Researcher: The target is an alpha/beta hydrolase from Pseudomonadota: MISFRAEDGFELRGHLYGDAATAKAGLLIAPAMGVEQRYYAAFARWMAEQGWLVLSFDYRGMGASRPDAMKRSLRGLEADIHTWAERDAAAALSHLDHLLGDRREIHWLGHSLGGQILGMLPNRSRVSRAVTVGCGSGYWRENSVGLRRYVWWLWYVVVPLALPAFGYFPGRKLRKVGDLPRGVMAQWRRWCLDREYMMGEGGDALRAQYASLSVPMLSLAFTDDEFMSRRNTESLHGFYAGAHPEMRRIAPKDIGERRIGHFGFFRDRFERSLSPQVSAWLA

The starting design is an 89-residue minibinder: NFYEERDFENKEEYREYALKVFKYYFKPFPGSDEEDLFFKKELIHLFKLRVKLALGGDDDEEVDEFILSILKEVVGDDDDFDVEELVYN

How does it sit?

Modeller: Every structure and outcome here is computed, not measured. The binder lies mainly on its second helix. Its Phe38, Phe39 and Leu43 gather around target Tyr150 and Trp153, while its Leu46, Leu49 and Leu53 cover a hydrophobic patch that includes target Leu161, Phe166 and Leu174. Binder glutamates pair with nearby basic residues, and the first helix and N-terminal loop add further contacts.

Researcher: Would you classify the binder edit L49I as affinity-enhancing, affinity-reducing or neutral?

Modeller: Affinity-reducing, by prediction. Binder Leu49 rests against target Phe166, Lys173 and Leu174, whereas the isoleucine design cannot be placed reliably. Branching nearer the backbone may spoil that fit. The starting design remains the running best.

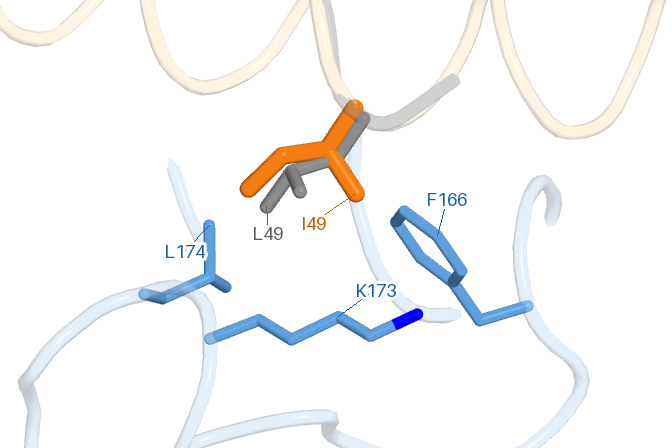
L49I beside target Phe166, Lys173 and Leu174, with the old side chain gray, the new one orange and target residues blue. Throughout, dashed lines are the polar contacts of just the one model drawn; a bond that most other predictions lack is treated as absent in the text.

Researcher: Would dropping L53K mean missing a better binder?

Modeller: No, drop it; predicted binding declines. Binder Leu53 lies against target Phe166, and with lysine no dependable arrangement emerges. A charged side chain is probably a poorer cover for that ring.

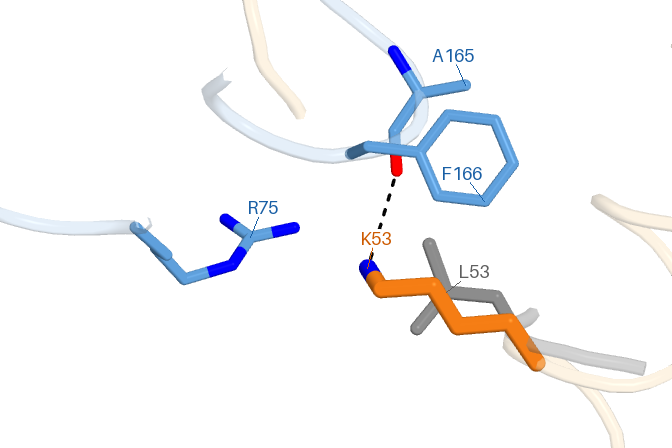
L53K with target Arg75, Ala165 and Phe166.

Researcher: Estimate whether L53V improves, impairs or maintains binding.

Modeller: It is predicted to improve binding greatly, and becomes the running best. Valine keeps leucine's contact with target Phe166. Binder Leu46 now reaches that ring too, and binder Phe47 and Arg50 settle against target Leu161. In exchange, binder Tyr3 loses its hydrogen bond to the backbone of target Tyr156, and binder Val21 and His45 ease away from target Leu161 and Leu174, respectively. A smaller side chain that is still hydrophobic may let the helix seat better.

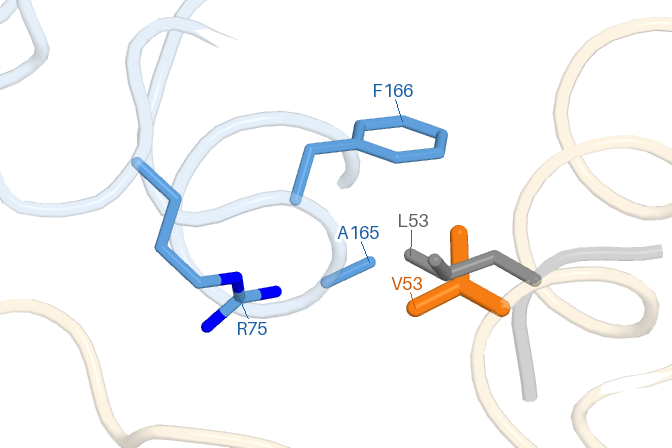
L53V with target Arg75, Ala165 and Phe166.

Researcher: With L53V carried forward, assess whether H45L damages binding.

Modeller: It does; modelled binding suffers, so histidine stays. Binder His45 hydrogen-bonds to the backbone of target Lys173. Leucine's side chain cannot do that, and only grazes target Lys173 and Leu174. Other contacts shift too, but the missing bond is a plausible cause.

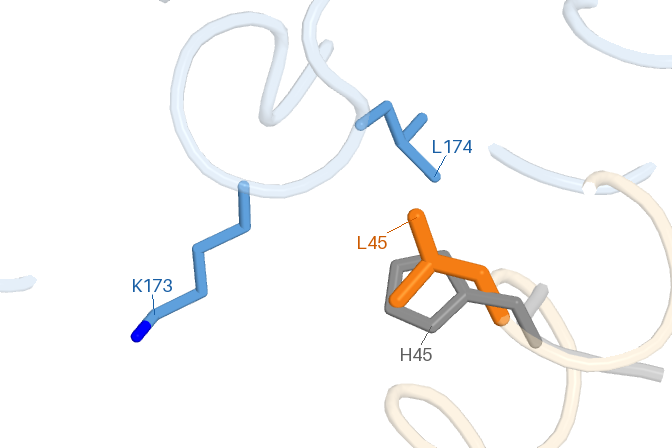
H45L with target Lys173 and Leu174.

Researcher: How would you classify V21F?

Modeller: As strongly affinity-reducing in the prediction, so it is set aside. Binder Val21, in the first helix, only brushes target Leu161 in the running best, and the phenylalanine design has no trustworthy placement. There may be too little room for a ring, even where contact is light.

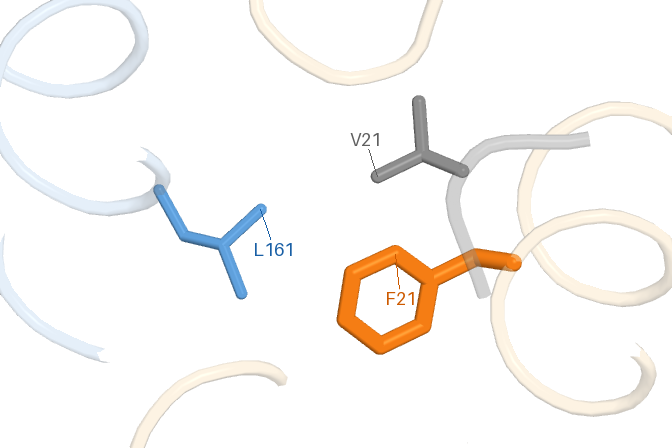
V21F with target Leu161.

Researcher: If I leave E5D off the panel, do I miss a better binder?

Modeller: No, leave it off; computed binding falls steeply. Either acid in this binder loop rests on target Pro164. Elsewhere, binder Phe47 and Arg50 lose their packing against target Leu161, while binder Val21 regains it. The shorter side chain may shift the whole binder, but its own contacts don't explain the decline.

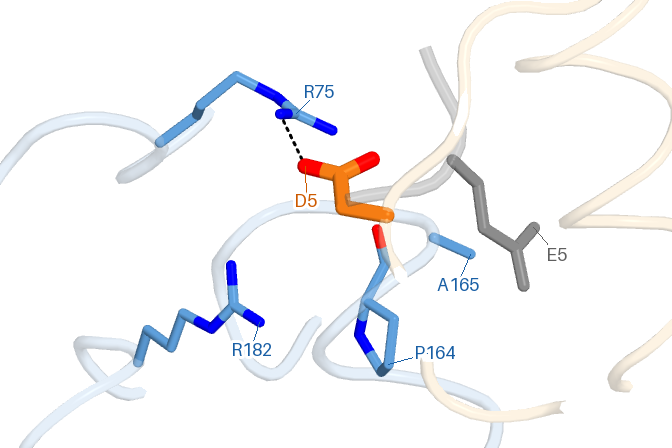
E5D with target Arg75, Pro164, Ala165 and Arg182.

Researcher: What is your estimate for E4W?

Modeller: It is expected to impair binding severely, and isn't kept. Binder Glu4, in the same loop, skims target Pro164 and Arg182. With tryptophan, the binder's position becomes uncertain. A bulky neutral ring may suit the arginine's surroundings less well than an acid does.

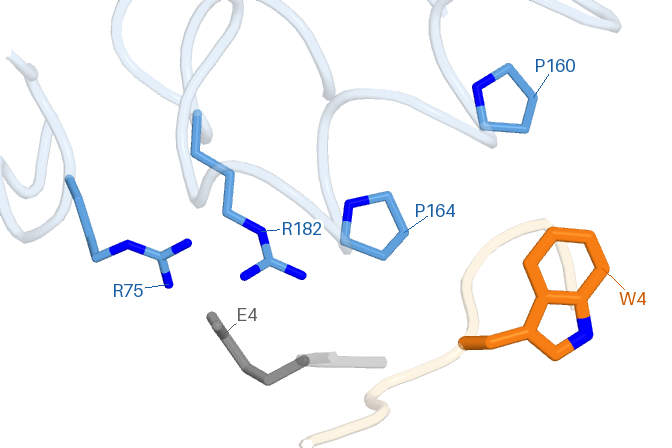
E4W laid onto the earlier design's pose, with target Arg75, Pro160, Pro164 and Arg182.

Researcher: Does Y3F damage binding?

Modeller: It doesn't; predicted binding is about the same, and the running best stands. Both rings at this binder loop position make only glancing contact with target Pro164, which suggests the hydroxyl contributes little in this design.

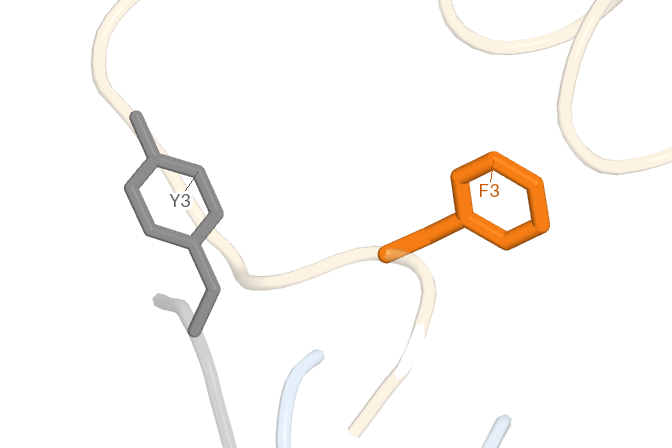
Y3F with the old binder laid onto the new pose and no target residue near enough to draw.

Researcher: Is Y25N enhancing, reducing or neutral?

Modeller: Strongly reducing for computed affinity, so tyrosine stays. Binder Tyr25 reaches from the first helix onto target Val157 and Leu161, and the asparagine design finds no convincing fit. A short polar side chain probably cannot replace the ring over that nonpolar surface.

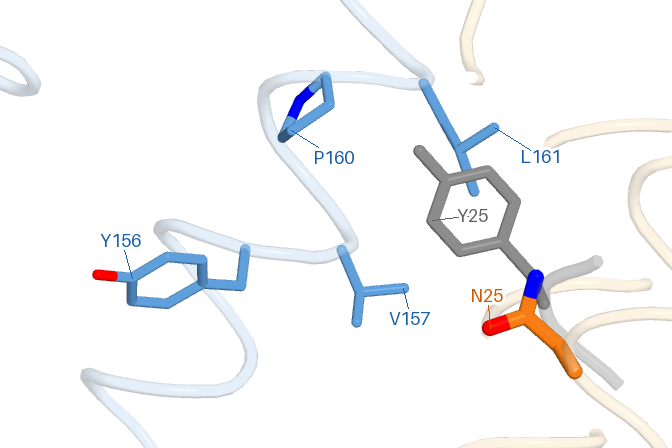
Y25N laid onto the earlier design's pose, with target Tyr156, Val157, Pro160 and Leu161.

Researcher: Would dropping L46I mean missing a better binder?

Modeller: Yes, keep it; it is predicted to bind better, and joins L53V in the running best. From the second helix, binder Leu46 touches target Val158, Leu161, Phe166 and Leu174. Isoleucine retains Val158 and Leu161, while binder Phe2 gains contacts with target Val159, Ala186 and Arg189. The benefit may therefore come from how the new shape positions the rest of the binder.

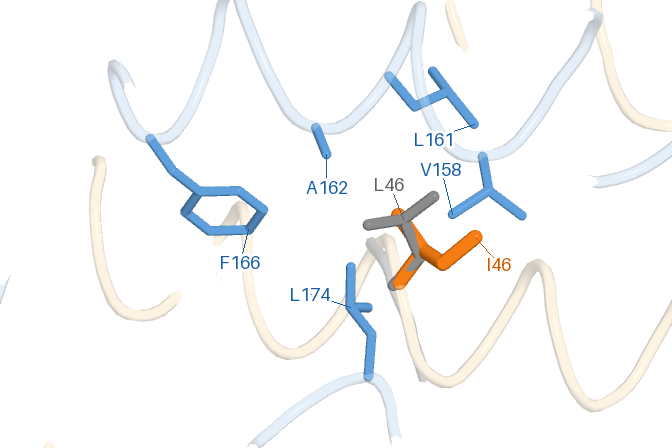
L46I with target Val158, Leu161, Ala162, Phe166 and Leu174.

Researcher: On that background, does E35K improve, impair or maintain binding?

Modeller: It impairs modelled binding badly, and is discarded. Binder Glu35, in the second helix, forms a salt bridge with target Arg149, and the lysine design has no reliable bound arrangement. Reversing the charge presumably turns attraction into repulsion.

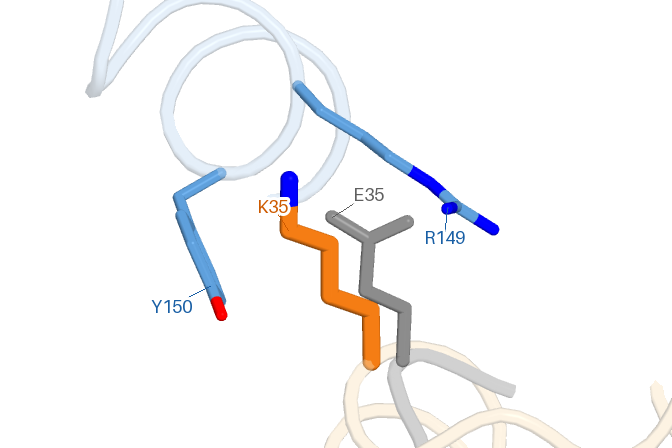
E35K with target Arg149 and Tyr150.

Researcher: Assess whether H45L damages binding now that L46I is present.

Modeller: It does; predicted binding suffers greatly, and histidine again stays. This time leucine does lie against target Leu174, but the bond to the backbone of target Lys173 is still lost. Binder Phe2 also leaves target Val159, Leu163 and Ala186, though other contacts form, including a salt bridge from binder Glu5 to target Arg182. Both H45L designs suggest that hydrophobic contact is no substitute for this hydrogen bond.

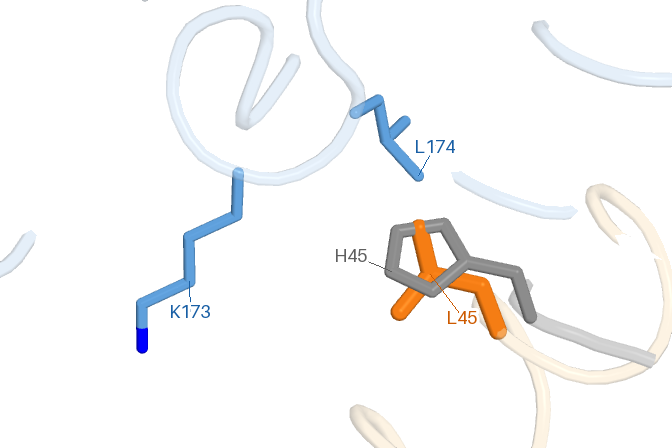
H45L with target Lys173 and Leu174.

Researcher: How would you classify E42D?

Modeller: As strongly affinity-reducing, by prediction, so the running best is unchanged. Binder Glu42, in the second helix, leans on target Trp153 and pairs with target Lys176. Aspartate keeps both interactions and adds a hydrogen bond to the tryptophan, so local contacts don't explain the loss. Its shorter reach may pull the binder out of position: binder Phe2 comes off target Val159, Leu163 and Ala186, while binder Tyr3 and Glu5 gain contacts.

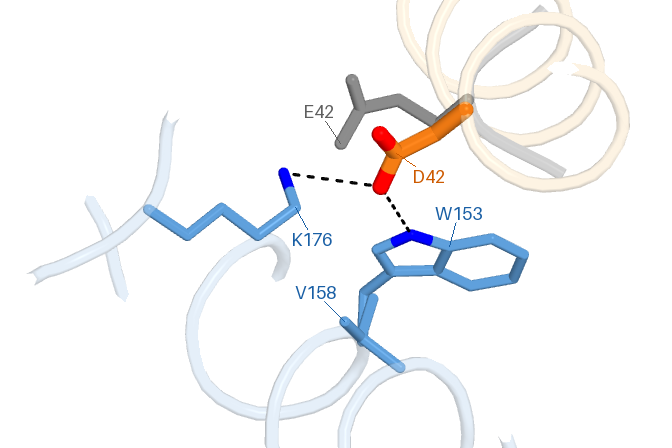
E42D with target Trp153, Val158 and Lys176.

Researcher: If I drop Y24H, do I miss a better binder?

Modeller: Yes, keep it; computed binding improves, making this the running best. Neither tyrosine nor histidine at this position in the binder's first helix touches the target consistently, so the contacts offer no explanation.

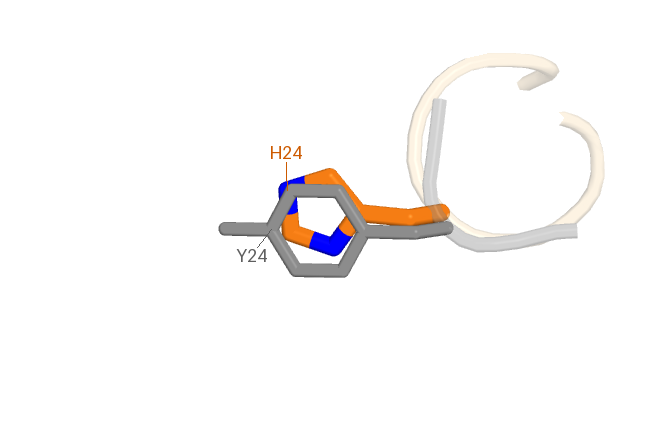
Y24H, with no target residue near enough to draw.

Researcher: Which design is best overall?

Modeller: Y24H+L46I+L53V, which has a confidently modelled interface and is predicted to bind far better than the start: NFYEERDFENKEEYREYALKVFKHYFKPFPGSDEEDLFFKKELIHIFKLRVKVALGGDDDEEVDEFILSILKEVVGDDDDFDVEELVYN

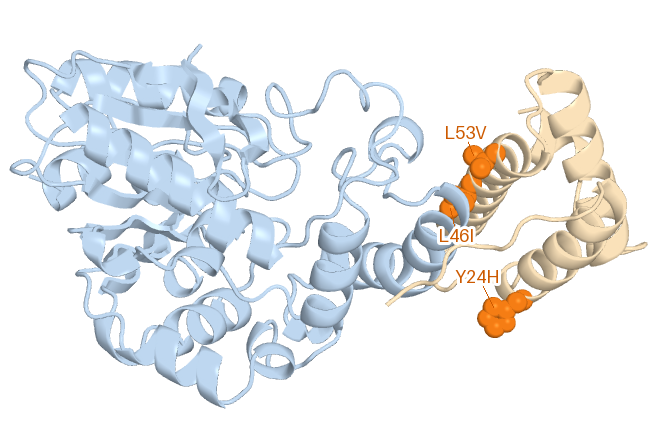
The whole final complex, with the target pale blue, the binder pale orange and the Y24H+L46I+L53V side chains as orange spheres.

Researcher: What does this target want from a binder?

Modeller: The predictions favor a closely fitted hydrophobic face. Binder Ile46, Leu49 and Val53 cover the patch around target Leu161, Phe166 and Leu174, helped by binder Tyr25 and Phe47. Shape matters, since isoleucine is preferred to leucine at binder position 46 but not at 49. Binder Phe38, Phe39 and Leu43 cover target Tyr150 and Trp153, and binder Phe2 lies on the surface around target Val159 and Ala186.

Around that face, they favor polar groups with enough reach. Binder Glu35 pairs with target Arg149, binder Glu42 with target Lys176, and binder Glu4 with target Arg75 and Arg182. Binder His45 and Arg50 hydrogen-bond to the target's backbone.

On the binder, the predictions argue against lysine at 35 or 53, aspartate at 5 or 42, bulky rings at 4 or 21, a small polar residue at 25, and leucine in place of His45.